# Side-chain swaps in a minibinder for an archaeal CARD domain-containing protein

A lone phenylalanine sat one helical turn from the only histidine in the target, an archaeal CARD domain-containing protein. A 74-residue minibinder lay against this mostly helical site. All structures and binding effects here were predicted by computation, and none was measured.

Target: MTEEGKLPQDPSEIIDVLIGEMALTRRKIESILELLDEKGVISKSEFISHLKKKTEEEKLNIYVRSASESRK

Starting binder: MNIDDIDLSKLSIKEKIEVGYEIAETNIFIIKLIMEDLDKFTSDGLSEEIKEILKEMAKRHIRSMKILDEIANQ

Predicted structure:
Amino acid sequence: MTEEGKLPQDPSEIIDVLIGEMALTRRKIESILELLDEKGVISKSEFISHLKKKTEEEKLNIYVRSASESRK
Amino acid sequence: MNIDDIDLSKLSIKEKIEVGYEIAETNIFIIKLIMEDLDKFTSDGLSEEIKEILKEMAKRHIRSMKILDEIANQ
Repeated sequence: MTEEGKLPQDPSEIIDVLIGEMALTRRKIESILELLDEKGVISKSEFISHLKKKTEEEKLNIYVRSASESRK
Repeated sequence: MNIDDIDLSKLSIKEKIEVGYEIAETNIFIIKLIMEDLDKFTSDGLSEEIKEILKEMAKRHIRSMKILDEIANQ
């Protein structure tokens, strides 16, 4: 069943939108971690170290470095 | 490397799909680690409101991966 007026007919544009939403989500996750660290609920630095360790165990074909460091 | 540094205008549709899968898998992995392991680094744990937000983020990524898969199979 076709849907009128929607961007499903342009696959490249749909993919660009999805990637953009994923990037926004990464920023939201980073903001949550920063807020929790500021309130003393977590240690952001310890969590980032844990994330790096787990990422290395999963073989690093992931585009993401840690939220606090990274790919500059 | 940051997601924001990816120049999508230079990628084919196939390459964009591969980038999308990798980003989605990474975000889901980060969310999973937060949901499962953050208690090791916190005195109070996550609020249920934050957990619900994280769960919805992961669900959206799963739906996005299905869309990418549909495009890849066109």

Each design was compared with the parent sequence, the best one up to that point. Swapped positions always belong to the binder.

## T26→V/M57→F

With T26→V/M57→F, the modelled interaction got stronger. In helix 1, valine kept threonine's contact with target I62. In helix 2, phenylalanine touched target T25 and K28 as methionine had, and also reached I29. The ring may have filled this patch better, though neither swap was tested alone. Both were carried forward.

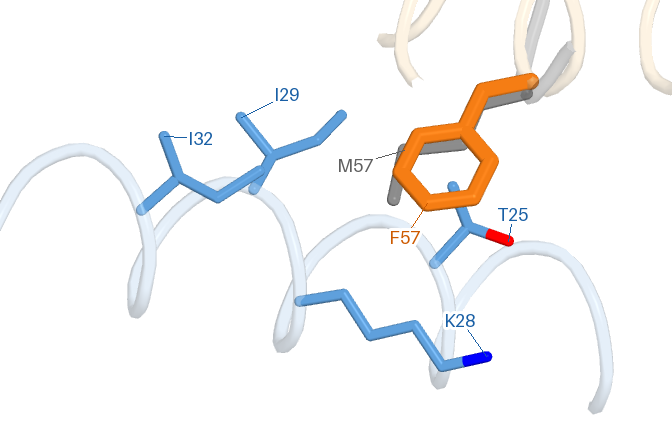
M57→F near target T25, K28, I29 and I32, with the old side chain gray, the new one orange and target residues blue. Dashes in these pictures mark polar contacts in a single prediction; the discussion ignores those that don't recur across predictions.

## K16→Y/F57→Y

K16→Y/F57→Y was predicted to bind far more weakly. In helix 1, lysine had made a hydrogen bond to target S12 and a salt bridge to target D16; tyrosine kept only the packing against target I15. Binder Y57 retained phenylalanine's contacts, so the lost polar bonds were the more visible explanation.

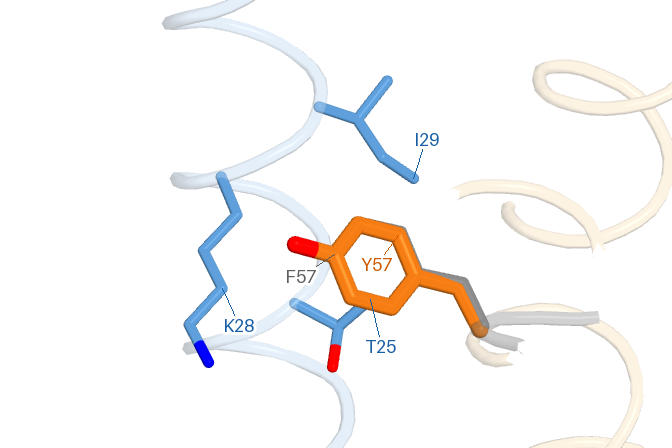
F57→Y beside target T25, K28 and I29.

## E22→T/F57→Q

The modelled interaction weakened with E22→T/F57→Q. Position 22 had little target contact either way. Glutamine hydrogen-bonded to target T25 but gave up K28 and I29, suggesting that one polar bond could not replace the ring's broad packing.

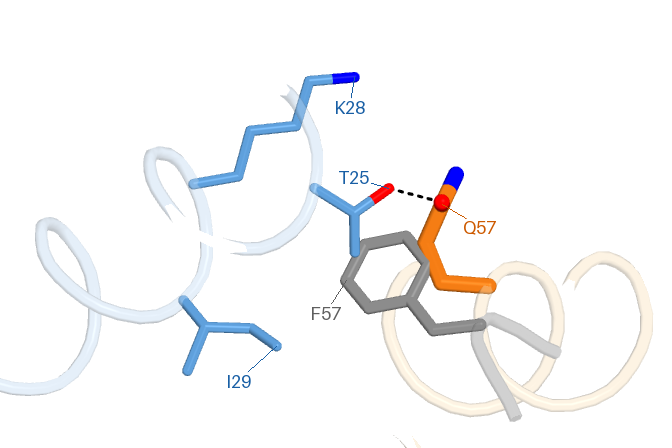
F57→Q beside target T25, K28 and I29.

## F29→N/I71→V

F29→N/I71→V was expected to bind more weakly. In helix 1, phenylalanine had covered target L51, K54, E58 and L60, whereas the small, polar asparagine held no lasting contact. Near the end of helix 2, valine kept target P11 and I15 but lost I14. Both swaps removed nonpolar surface, a plausible cost.

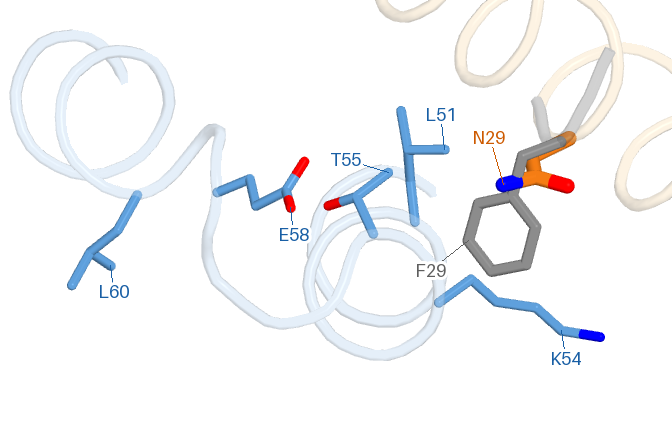
F29→N with target L51, K54, T55, E58 and L60.

## D37→L/F41→R

D37→L/F41→R was predicted to bind more tightly. Leucine traded aspartate's hydrogen bond to target H50 for packing against I42, F47 and H50, a largely nonpolar patch. In the loop, phenylalanine had only grazed target V41; arginine hydrogen-bonded to its backbone and formed a salt bridge with target E46. Binder E36 also gained a salt bridge to target K54. Either swap could have helped, and both entered the parent sequence.

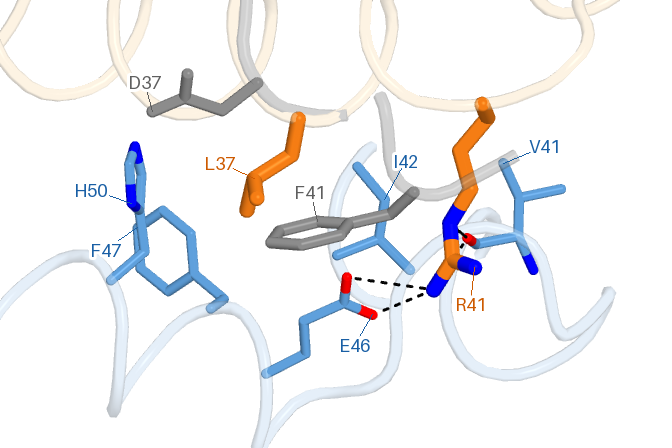
D37→L/F41→R among target V41, I42, E46, F47 and H50.

## I17→S/I71→V

Predicted binding was essentially unchanged by I17→S/I71→V. Serine in helix 1 lost most of isoleucine's contact with target I15, while valine this time kept target P11, I14 and I15. That tolerance pointed to F29→N as the likelier cause of the earlier loss. The parent sequence stayed.

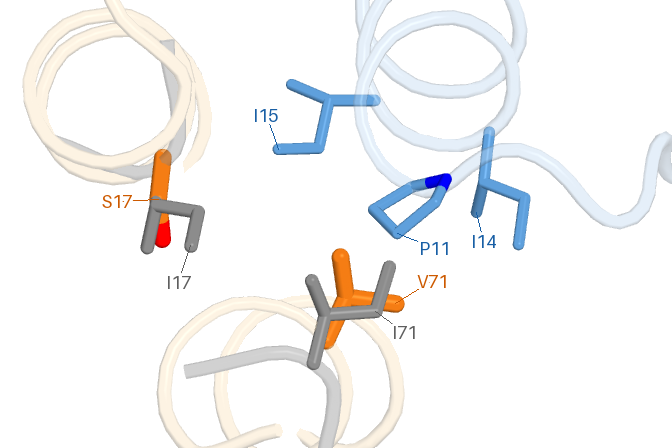
I17→S/I71→V near target P11, I14 and I15.

## L37→T/L38→F

The modelled interaction got much weaker with L37→T/L38→F. Threonine lost target I42 and only brushed F47 and H50, probably being too short for the patch. Binder F38 touched target L36 and I42 just as leucine had. The salt bridge from binder E36 to target K54 also disappeared.

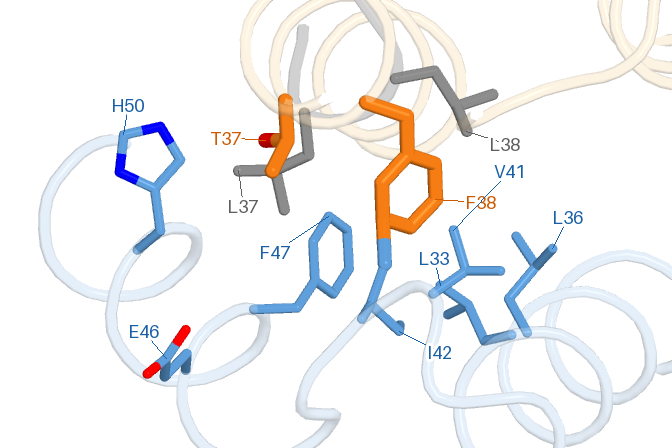
L37→T/L38→F with target L33, L36, V41, I42, E46, F47 and H50.

## E36→Q/L38→F

E36→Q/L38→F was predicted to bind far more weakly. Neutral glutamine lost glutamate's salt bridge to target K54 and hydrogen bond to H50. Phenylalanine kept target L36 but shifted from I42 to V41. Both designs containing it fared poorly, so the ring may have been too bulky, though both also lost that salt bridge.

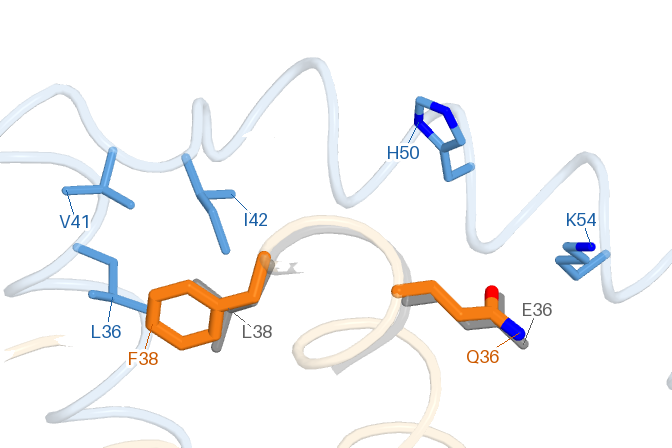
E36→Q/L38→F with target L36, V41, I42, H50 and K54.

## F29→L/L33→A

F29→L/L33→A strengthened the modelled interaction. Leucine preserved the ring's contacts with target L51 and K54. One turn along helix 1, alanine kept target F47 and K54 but released H50 and L51, while binder I30 picked up target L51. Smaller side chains may have let the helix settle better, but the contacts did not clearly explain the gain. Both swaps were kept.

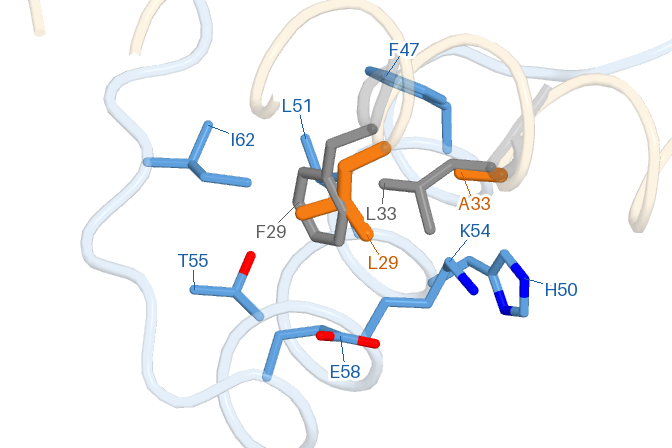
F29→L/L33→A facing target F47, H50, L51, K54, T55, E58 and I62.

## V26→T/I31→S

V26→T/I31→S was predicted to bind about as tightly as the parent sequence. Threonine leaned on target R26, which valine had only skimmed, and serine largely withdrew from target I29. Binder N27 and I30 both gained contact with I29, perhaps compensating. Neither swap was retained.

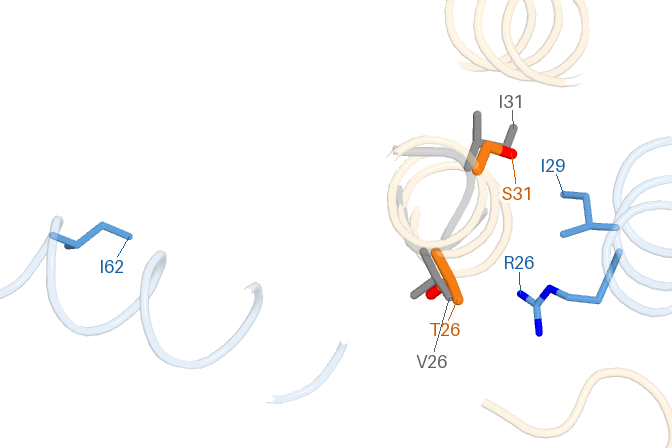
V26→T/I31→S near target R26, I29 and I62.

## N2→D/D5→K

The modelled interaction held steady with N2→D/D5→K. Neither position in the N-terminal loop had a persistent target contact before or after, so the altered charges presumably had no partner. The parent sequence remained.

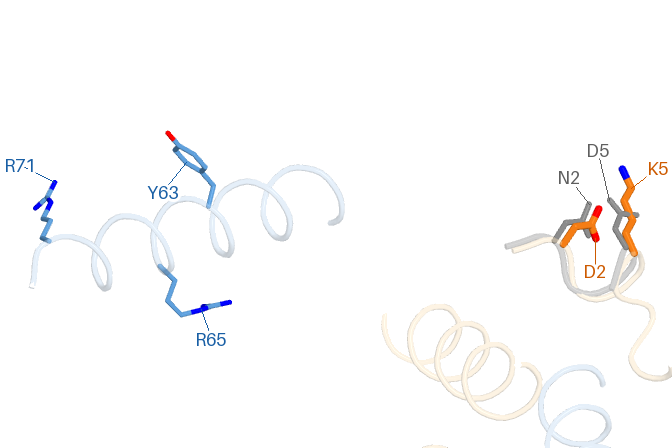
N2→D/D5→K with target Y63, R65 and R71.

## V26→T/L37→K

V26→T/L37→K was expected to bind more weakly. Position 26 stayed at the fringe of target R26. Lysine kept only I42 of leucine's target partners, losing E46, F47 and H50. Since V26→T had been tolerated earlier, the likelier cause was a charged side chain on this nonpolar patch.

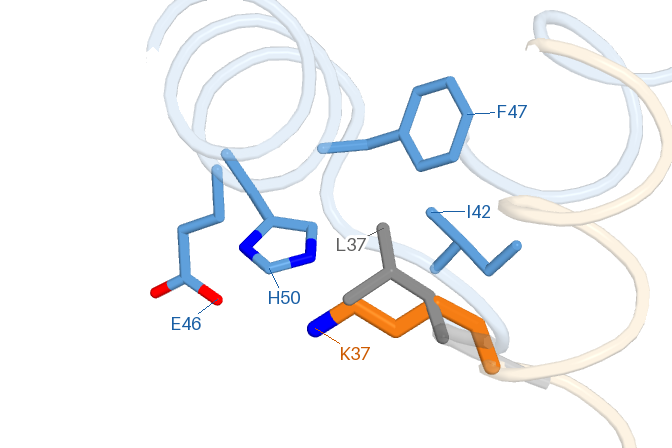
L37→K against target I42, E46, F47 and H50.

## S64→M/L68→V

S64→M/L68→V made no appreciable difference to predicted binding. In helix 2, methionine reached target L18 and M22, where serine had hardly met L18. Valine lost target I15 and most of its contact with L18. Gain and loss may have cancelled, and the pair was not kept.

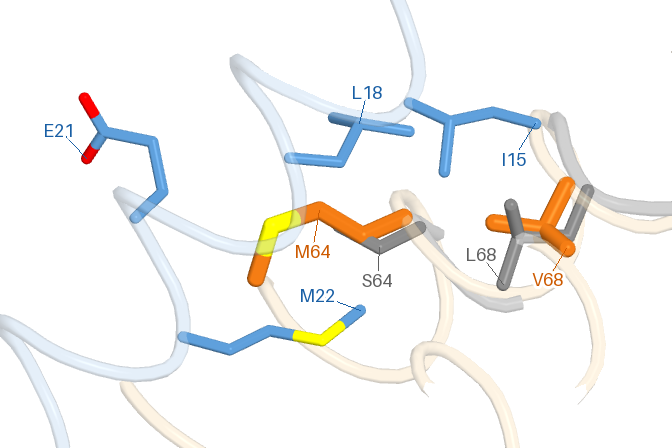
S64→M/L68→V along target I15, L18, E21 and M22.

## K16→D/N27→Y

With K16→D/N27→Y, the modelled interaction became much weaker. Aspartate lost lysine's bonds to target S12 and D16 and brought a negative charge near that acidic residue. In helix 1, tyrosine still rested on target R26 but lacked asparagine's hydrogen bonds to R26 and the M22 backbone. Either loss could have mattered.

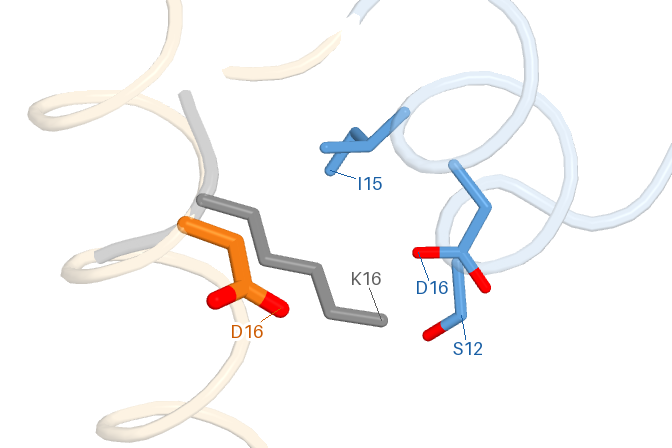
K16→D beside target S12, I15 and D16.

## K16→N/N27→I

K16→N/N27→I was predicted to bind more weakly. Asparagine touched target I15 without restoring lysine's polar bonds. Isoleucine lay against target M22, but its side chain could not form hydrogen bonds. A new hydrogen bond from binder H61 to target T25 apparently did not make up for these losses.

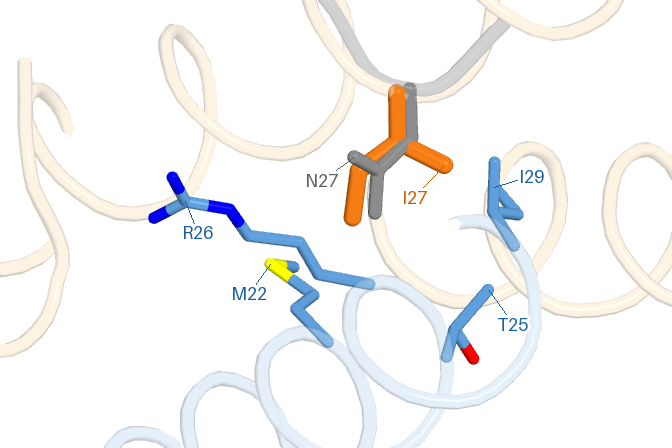
N27→I among target M22, T25, R26 and I29.

## L46→N/S47→V

The modelled interaction was about the same with L46→N/S47→V. Early in helix 2, leucine had touched target K39 and serine had grazed V41. Neither replacement held a contact, suggesting that this edge contributed little. The parent sequence stood.

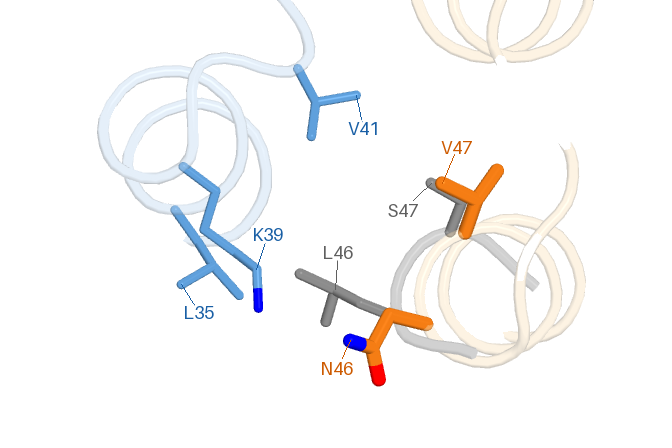
L46→N/S47→V near target L35, K39 and V41.

## L8→Y/V19→M

L8→Y/V19→M left predicted binding much as it was. In the N-terminal loop, tyrosine kept target I19 but lost D16. In helix 1, methionine met target I19 as valine had. Larger side chains seemed to fit without adding anything, and neither was carried forward.

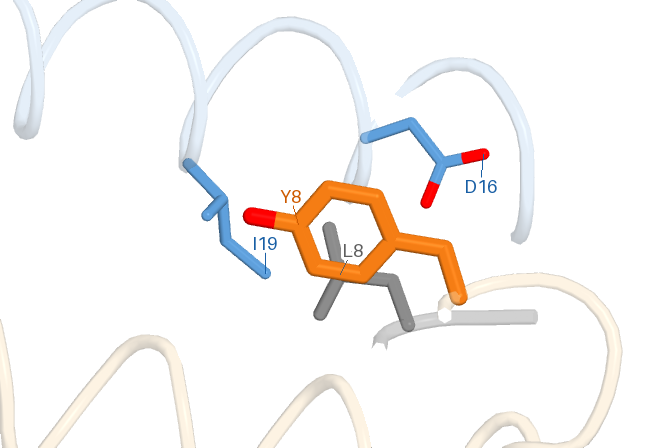
L8→Y beside target D16 and I19.

## A33→V/S47→I

A33→V/S47→I was expected to bind about as well as the parent sequence. Valine added target H50 and L51 to alanine's contacts with F47 and K54, while binder I30 lost L51. Isoleucine made fuller contact with target V41 than serine had. The extra packing brought no evident benefit, and the parent sequence was retained.

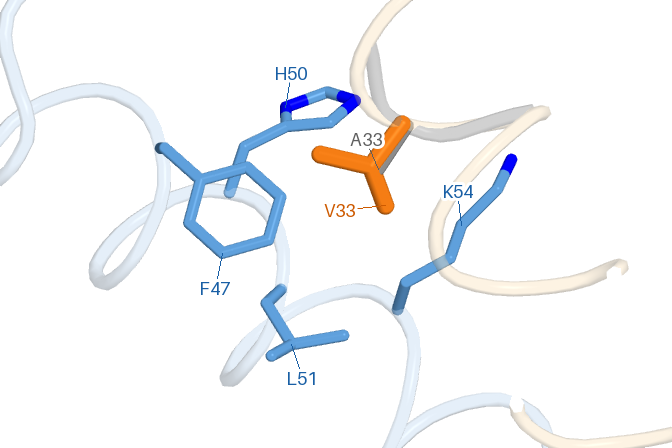
A33→V facing target F47, H50, L51 and K54.

## The best design

The best design carried T26→V/F29→L/L33→A/D37→L/F41→R/M57→F. It was predicted to bind far more tightly than the starting binder, with a confidently modelled interface.

Its sequence: MNIDDIDLSKLSIKEKIEVGYEIAEVNILIIKAIMELLDKRTSDGLSEEIKEILKEFAKRHIRSMKILDEIANQ

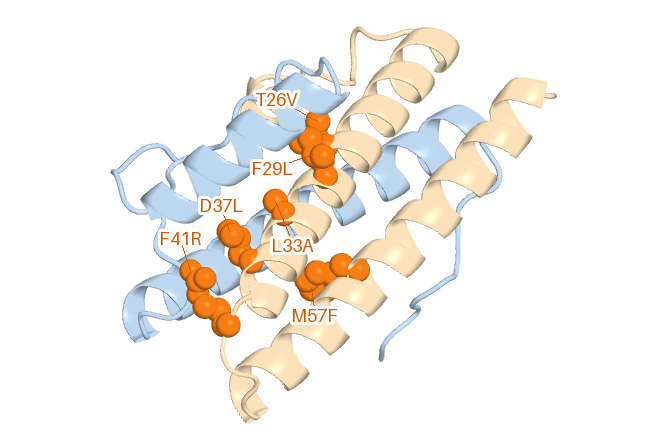
The whole final complex, with the target pale blue, the binder pale orange and side chains that differ from the start as orange spheres.

## What the target wanted

Every swap was made in a pair, so preferences at single positions remained inferences. The predictions favored a nonpolar core: leucine at binder position 37 against target I42, F47 and H50, leucine at 38 beside target L36, and phenylalanine at 57 over target T25, K28 and I29. Near target L51 and K54, they favored leucine at 29 with a small nonpolar residue at 33.

Around this core, they favored matched polar partners: binder K16 with target S12 and D16, binder N27 with target R26 and the M22 backbone, binder E36 with target H50 and K54, and binder R41 with target E46 and the V41 backbone.

The predictions argued against replacing K16, N27 or E36, and against polar or charged residues at 29, 37 or 57 and phenylalanine at 38. The swaps tried at binder positions 2, 5, 8, 17, 19, 31, 46 and 47 made little difference to modelled binding.